# Fitting an antibody to a DivIVA domain-containing protein

A binder for this site must suit two kinds of surface: helices rich in acidic side chains, and a loop that exposes hydrophobic groups beside its polar backbone. The target is a DivIVA domain-containing protein from Kineosporia, and the binder is an antibody Fv. All structures and binding effects described here are computed, not measured.

Target sequence: MAKKLFPVVLRGYDTDQIDELFTRIDEVLANGDADARAAVREELKSTVFTFAARGYPPTDVAMAVDQRLSALS

Starting design: VH: QVQLVQSGAEVKKPGASVKVSCKASGYTFTSRAIHWVRQAPGQGLEWMGRILPRSGGTKYAPRLQDRVTMTRDTSTSTVYMELSSLRSEDTAVYYCARPAADFGIAYWGQGTTVTVSS VL: DVVMTQSPLSLPVTLGQPASISCKSSQSLLFDGQSIRLHWFQQRPGQSPRRLIYKVSERDSGVPDRFSGSGSGTDFTLKISRVEAEDVGVYYCMQNFQYPATFGQGTRLEIK

Co-folded model of the target and the binder:
Amino acid sequence: MAKKLFPVVLRGYDTDQIDELFTRIDEVLANGDADARAAVREELKSTVFTFAARGYPPTDVAMAVDQRLSALS
Amino acid sequence: QVQLVQSGAEVKKPGASVKVSCKASGYTFTSRAIHWVRQAPGQGLEWMGRILPRSGGTKYAPRLQDRVTMTRDTSTSTVYMELSSLRSEDTAVYYCARPAADFGIAYWGQGTTVTVSS
Amino acid sequence: DVVMTQSPLSLPVTLGQPASISCKSSQSLLFDGQSIRLHWFQQRPGQSPRRLIYKVSERDSGVPDRFSGSGSGTDFTLKISRVEAEDVGVYYCMQNFQYPATFGQGTRLEIK
């Protein structure tokens, strides 16, 4: 069972959406070629997350997105 | 091209269940959510929920959460929506739909008519 | 839940004339200085819905430039600069700011 990436708070970003996207990005970072990296980088830049009653803090998510965008460059 | 192809029309009695399928093609099945939206005759659109095909994670509309179940089969690139304890008010066209990468629901299935009558 | 309220619900328009459809949310869709989680759909008679406008003002692929969207916070507008016969149908706004996603009631556009 996968652990949560950040504390879950009231009114935060959809954890399932973020977990799935970050898992795929992290797989590409580990094993992807340049084309795969470019593709997920564009996806990450264009993704807009939905708020849930309980979810990840937007600030934690923003930092983690910036870290992954930098790593995908 | 992205395609979402749904199972055929259903006629059910009150109290029964219905399971509608939505087969996705033309993209990586696990990369995007699949949403379900219904439309009663002459009425507007009602969001029912969404499933994330990679994990199977679901969010349901609170009005339906006790009766709706969404599942998927990654080997056939198919999602399913099951609605139980059917009432006449559940008579509607049921759509599956997928967002585009830039967010928002962009691709819609052809719709599945479910008629609930005694 | 965020309630989306459209007006008018019925919109008869003379060919070639402009049309304007209002969508108001029961709570602000503003986050971090932006409203981007508001979208517009068109449903022609007998068809599945089609996305027209996403992120308030971005036209989807193949949507004519006579369609435009605007707004922020709680107030959003879809405009058609010159209505054509093919524009007949029902128009819906939708928010995916928070779960559950919700649609407006729809605005039926007719030529007359």

Numbering is sequential along each chain. Antibody residues carry the label VH or VL, and unlabelled residues belong to the target. Each design modifies the template, the best design so far.

## VL Tyr99→Ser

In CDR-L3, VL Tyr99 hydrogen-bonds to Asp14, lies against Asp14, Thr50 and Ala52, and pairs its backbone with that of Phe51. With serine, the design is far less likely to bind, by the model. No reliable complex emerges, perhaps because this template depends on the ring's contacts.

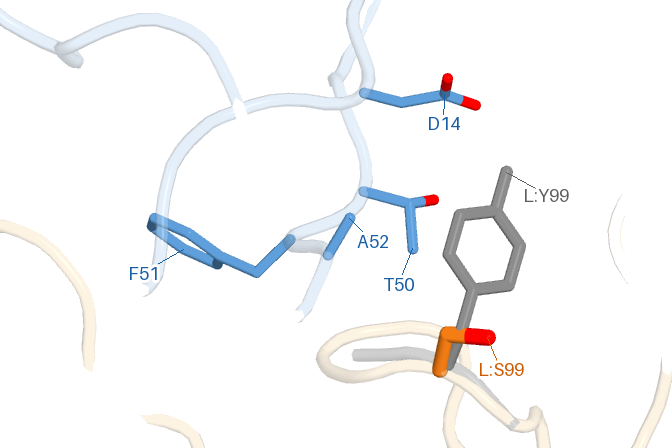
VL Tyr99→Ser overlaid on the template near Asp14, Thr50, Phe51 and Ala52, with the old side chain gray, the new orange and target residues blue. The close-ups each come from a single predicted structure, whose polar contacts are dashed; the text follows the consensus of the predictions, so the two can differ.

## VH Arg32→Leu / VH Asp102→Tyr

VH Arg32 in CDR-H1 forms a salt bridge with Glu43 but sits near the like-charged Arg24, while VH Asp102 in CDR-H3 grazes Ser46. The model makes binding much less likely and finds no dependable placement. Losing the salt bridge may contribute, but the edits cannot be separated here.

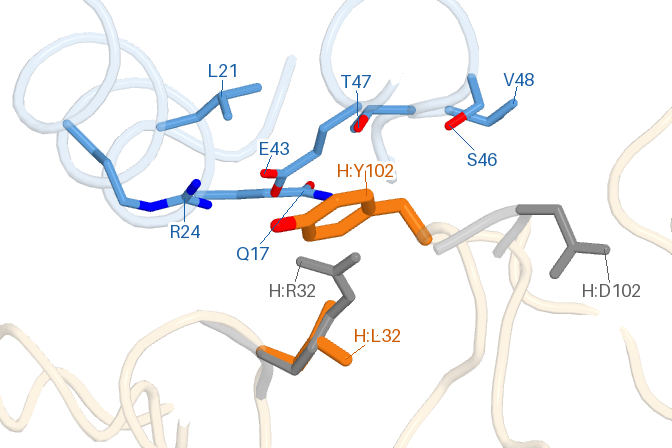
VH Arg32→Leu / VH Asp102→Tyr overlaid on the template near Arg24, Glu43 and Ser46.

## VL Ile36→Leu

VL Ile36 in CDR-L1 rests against Val48. Its isomer leucine leaves the design less likely to bind, by the model, with uncertain contacts. Since size is conserved, side-chain shape probably matters.

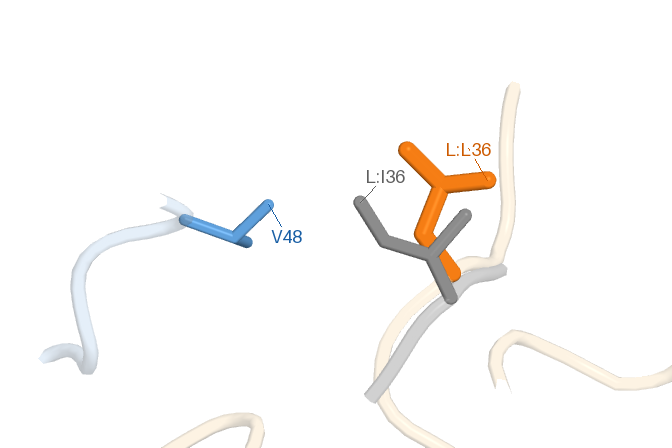
VL Ile36→Leu beside Val48.

## VH Ser31→Asp / VL Ile36→Val

VH Ser31 in CDR-H1 brushes Arg24 and Glu43, and VL Ile36 meets Val48. Binding becomes far less likely in the prediction, and the interface is unresolved. Aspartate could repel Glu43, or the shorter valine could loosen the packing.

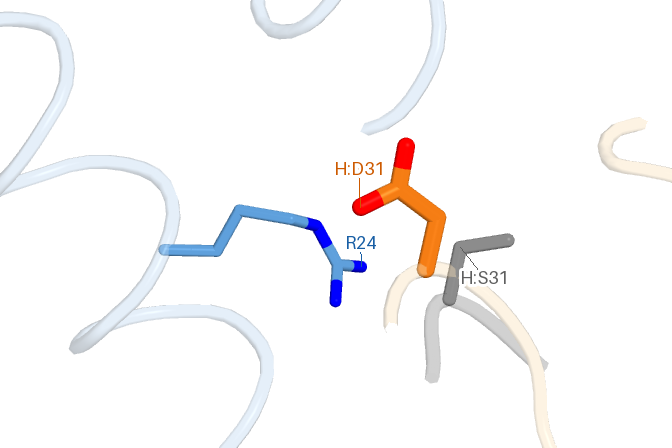
VH Ser31→Asp beside Arg24.

## VH Thr30→Val / VL Tyr99→Phe

Both edits remove a hydroxyl, from VH Thr30 in CDR-H1, which skims Glu20, and from VL Tyr99, which bonds to Asp14. The model rates this design far less likely to bind and cannot place it firmly. Loss of the Asp14 bond is a plausible cause on this template, though it is not isolated.

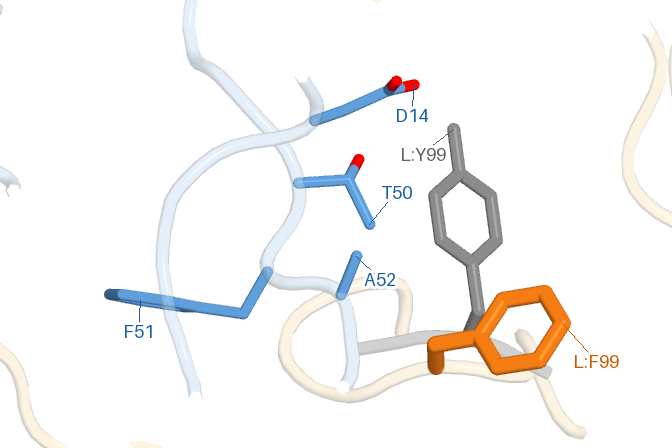
VL Tyr99→Phe overlaid on the template near Asp14, Thr50, Phe51 and Ala52.

## VL Gln27→Asp / VL Gln98→Trp

VL Gln27 in CDR-L1 just reaches Arg11, whereas VL Gln98 in CDR-L3 hydrogen-bonds to it and leans on Phe51. The predicted likelihood of binding falls sharply, leaving no trustworthy geometry. Tryptophan lacks glutamine's hydrogen-bond acceptor, which may be part of the cost.

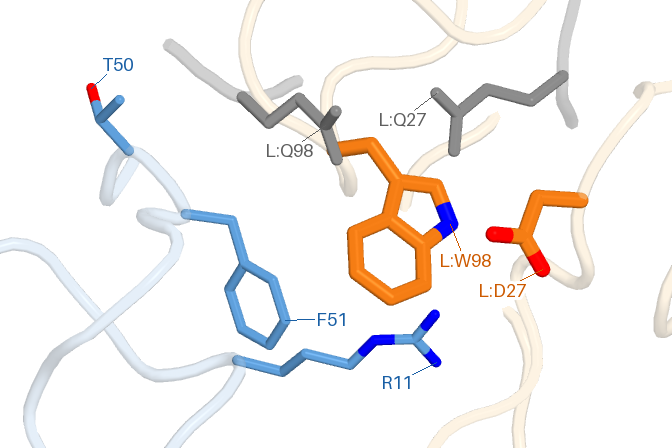
VL Gln27→Asp / VL Gln98→Trp near Arg11, Thr50 and Phe51.

## VH Ala101→Val

VH Ala101 in CDR-H3 has only glancing contact with Ser46 and Thr47. By the model, the valine design is about as likely to bind, so the starting template stays. The new residue bonds to Ser46 through its backbone, and its extra carbons apparently add little.

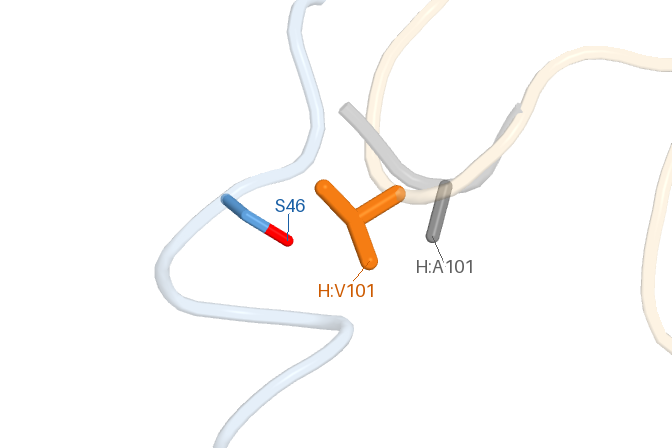
VH Ala101→Val beside Ser46.

## VL Phe31→Leu / VL Tyr99→Gln

VL Phe31 in CDR-L1 covers Phe51 and Pro58, while VL Tyr99 spans Asp14, Thr50 and Ala52. Replacing both rings makes modelled binding far less likely. No clear arrangement is predicted, and lost packing at either position could be responsible.

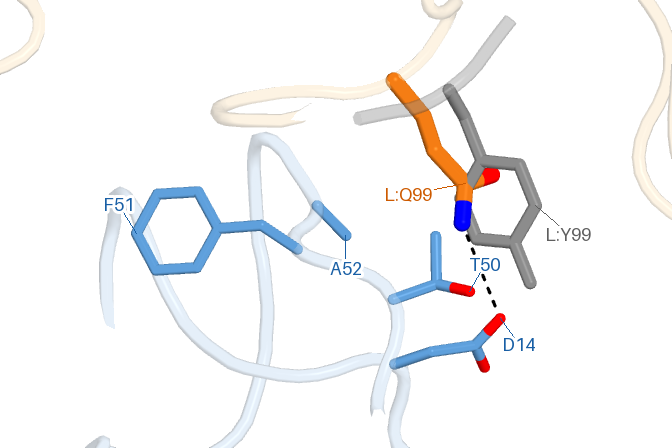
VL Tyr99→Gln near Asp14, Thr50, Phe51 and Ala52.

## VH Leu52→Phe

VH Leu52 in CDR-H2 sits against the helical residues Asp16 and Glu20. With phenylalanine, the design is far more likely to bind, by the model, and becomes the template.

The ring keeps both contacts and adds Gln17. Nearby, VH Arg50 now presses against Asp16, and VH Arg54 shifts its salt bridge from Glu27 to Glu20. Even charged side chains have nonpolar stems, and a broad ring probably covers them better while settling its neighbours against the helix.

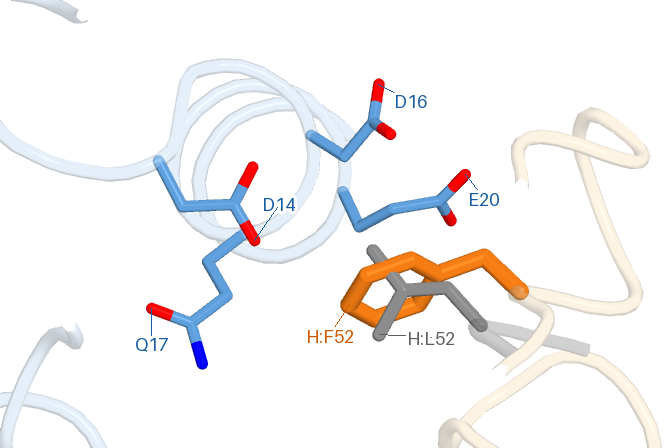
VH Leu52→Phe near Asp14, Asp16, Gln17 and Glu20.

## VL Arg37→Phe

VL Arg37 in CDR-L1 lies along Val48 and hydrogen-bonds to the Phe49 backbone. Phenylalanine makes binding much less likely in the model, with no settled interface. A rigid ring may fit poorly here, and it cannot satisfy the polar backbone.

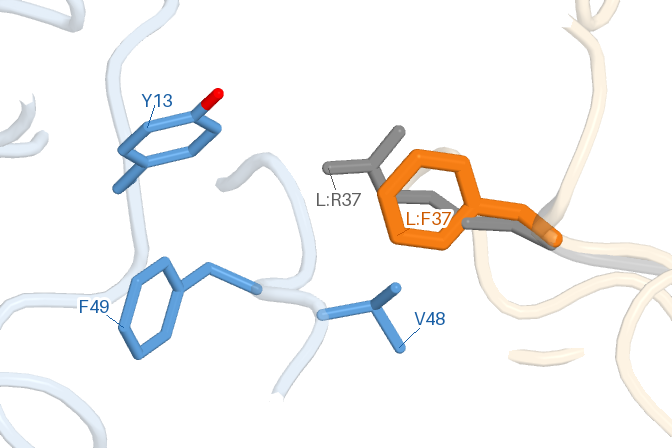
VL Arg37→Phe overlaid on the template near Tyr13, Val48 and Phe49.

## VH Phe103→Asn

VH Phe103 in CDR-H3 rests on Thr47 and Val48. The model finds the asparagine design more likely to bind, and the edit is carried forward.

Asparagine hydrogen-bonds to Thr50 and the Val48 backbone, while VH Arg54 regains its bridge to Glu27. A small amide seems to suit this loop by pairing with polar groups that a phenyl ring can only cover.

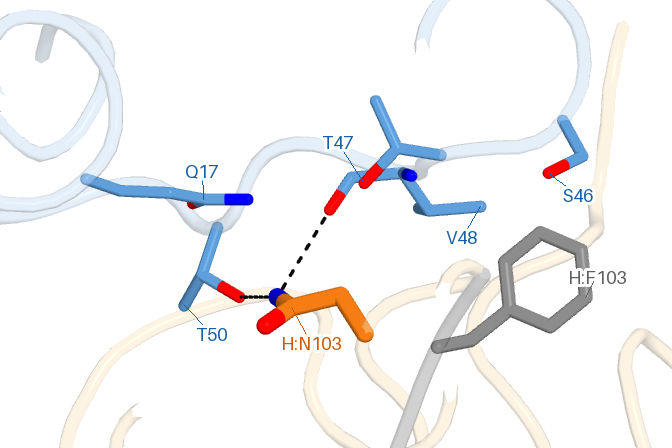
VH Phe103→Asn near Thr47, Val48 and Thr50.

## VL Tyr99→Lys

This edit puts a positive charge where VL Tyr99 meets Asp14, Thr50 and Ala52. Binding is predicted to be far less likely, and the contacts cannot be assigned. Any attraction to Asp14 apparently fails to compensate for exchanging the ring for a long, flexible chain.

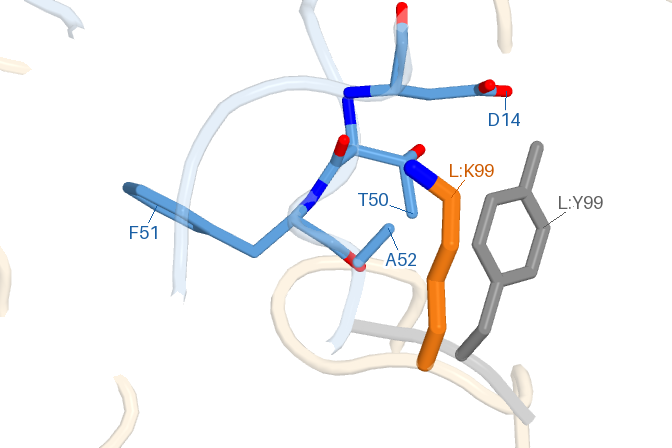
VL Tyr99→Lys overlaid on the template near Asp14, Thr50, Phe51 and Ala52.

## VH Arg50→Lys / VL Phe97→Trp

VH Arg50 in CDR-H2 forms salt bridges with Asp14 and Asp16. VL Phe97 in CDR-L3 holds Phe51 through packing and backbone pairing. Although both edits are conservative, the model judges binding far less likely and gives no credible complex. Lysine may not span both carboxylates, or tryptophan may crowd Phe51.

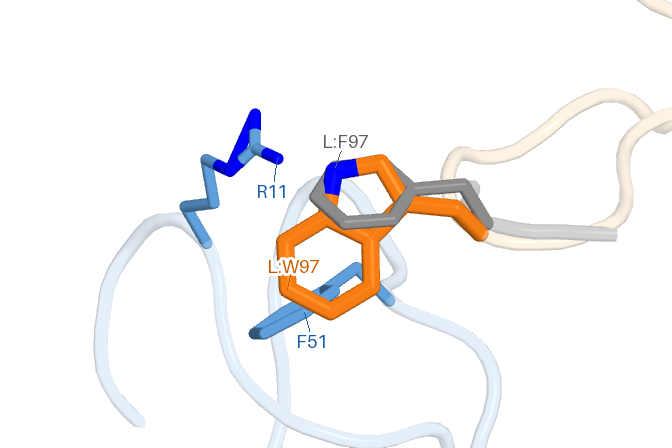
VL Phe97→Trp overlaid on the template near Arg11 and Phe51.

## VH Asp102→Tyr

In the current template, VH Asp102 pairs its backbone with that of Val48. Tyrosine alone makes the design far less likely to bind, by the model.

The ring lies on Ser46, and the Val48 bond disappears. The backbone bond of VH Ala101 moves from Thr47 to Ser46, VH Arg50 loses its Asp16 packing, and VH Arg54 loses its Glu27 bridge. The added bulk probably pushes CDR-H3 out of register with the target loop.

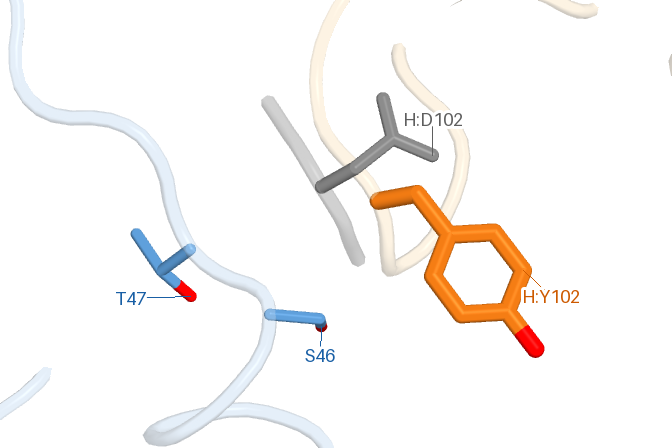
VH Asp102→Tyr near Ser46 and Thr47.

## VL Arg37→Gly / VL Ala101→Tyr

VL Arg37 contacts Val48 and the Phe49 backbone, while VL Ala101 in CDR-L3 has no lasting target contact. Together, the edits make modelled binding more likely, and both enter the template.

Glycine scarcely reaches Val48, but tyrosine lies against Thr50 and hydrogen-bonds to it. VH Ser31 loses its packing against Arg24, and VH Arg54 its Glu27 bridge. The Thr50 contact may outweigh these losses, perhaps with glycine making room, but neither edit can be credited alone.

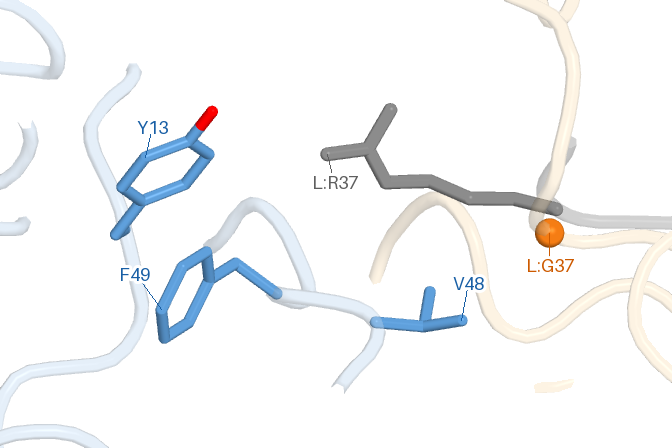
VL Arg37→Gly near Tyr13, Val48 and Phe49.

## VH Ala101→Lys / VL Tyr99→Thr

VH Ala101 now touches Glu43 and bonds through its backbone to Thr47. VL Tyr99 retains its original contacts. By the model, this design is about equally likely to bind, and the template is unchanged.

Lysine preserves alanine's contacts. Threonine keeps only the backbone pairing with Phe51, and VL Tyr101 loses its hydrogen bond to Thr50. The contacts do not explain why these losses are tolerated.

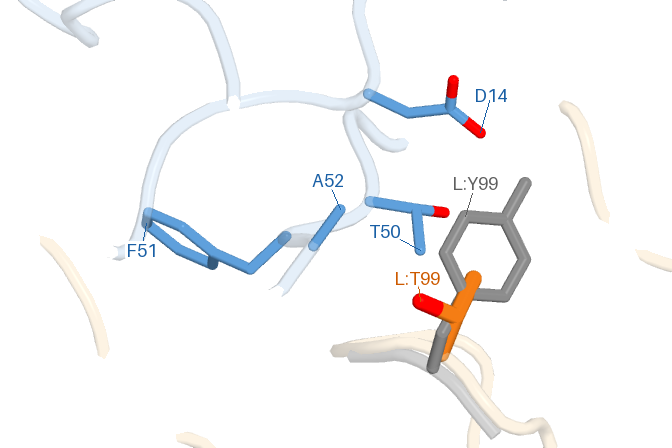
VL Tyr99→Thr near Asp14, Thr50, Phe51 and Ala52.

## What the target asks of a binder

The best design carries VH Leu52→Phe / VH Phe103→Asn / VL Arg37→Gly / VL Ala101→Tyr and is predicted to be far more likely to bind than the start.

Best design: VH: QVQLVQSGAEVKKPGASVKVSCKASGYTFTSRAIHWVRQAPGQGLEWMGRIFPRSGGTKYAPRLQDRVTMTRDTSTSTVYMELSSLRSEDTAVYYCARPAADNGIAYWGQGTTVTVSS VL: DVVMTQSPLSLPVTLGQPASISCKSSQSLLFDGQSIGLHWFQQRPGQSPRRLIYKVSERDSGVPDRFSGSGSGTDFTLKISRVEAEDVGVYYCMQNFQYPYTFGQGTRLEIK

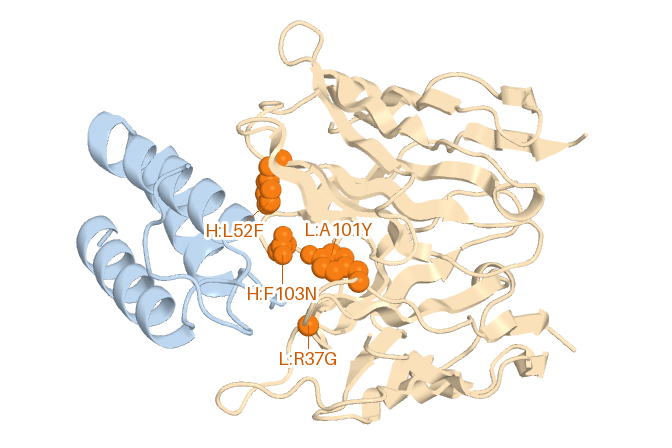
The whole complex, with the target pale blue, the antibody pale orange and side chains that differ from the start as orange spheres.

Against the acidic surface, the predictions favor phenylalanine at VH 52, amid arginines at VH 32, 50 and 54 that pair with carboxylates. Along the loop from Thr47 to Ala52, they favor backbone pairing, a small amide at VH 103 and isoleucine at VL 36, with glycine at VL 37 and tyrosine at VL 101 taken together. Phenylalanines at VL 31 and 97 and glutamine at VL 98 surround Phe51, though none is tested alone.

Tyrosine is the safest predicted choice at VL 99, where threonine is tolerated in one combination. The single edits to avoid are serine or lysine at VL 99, leucine at VL 36, and a bulky ring at VH 102 or VL 37, beside the target loop's backbone.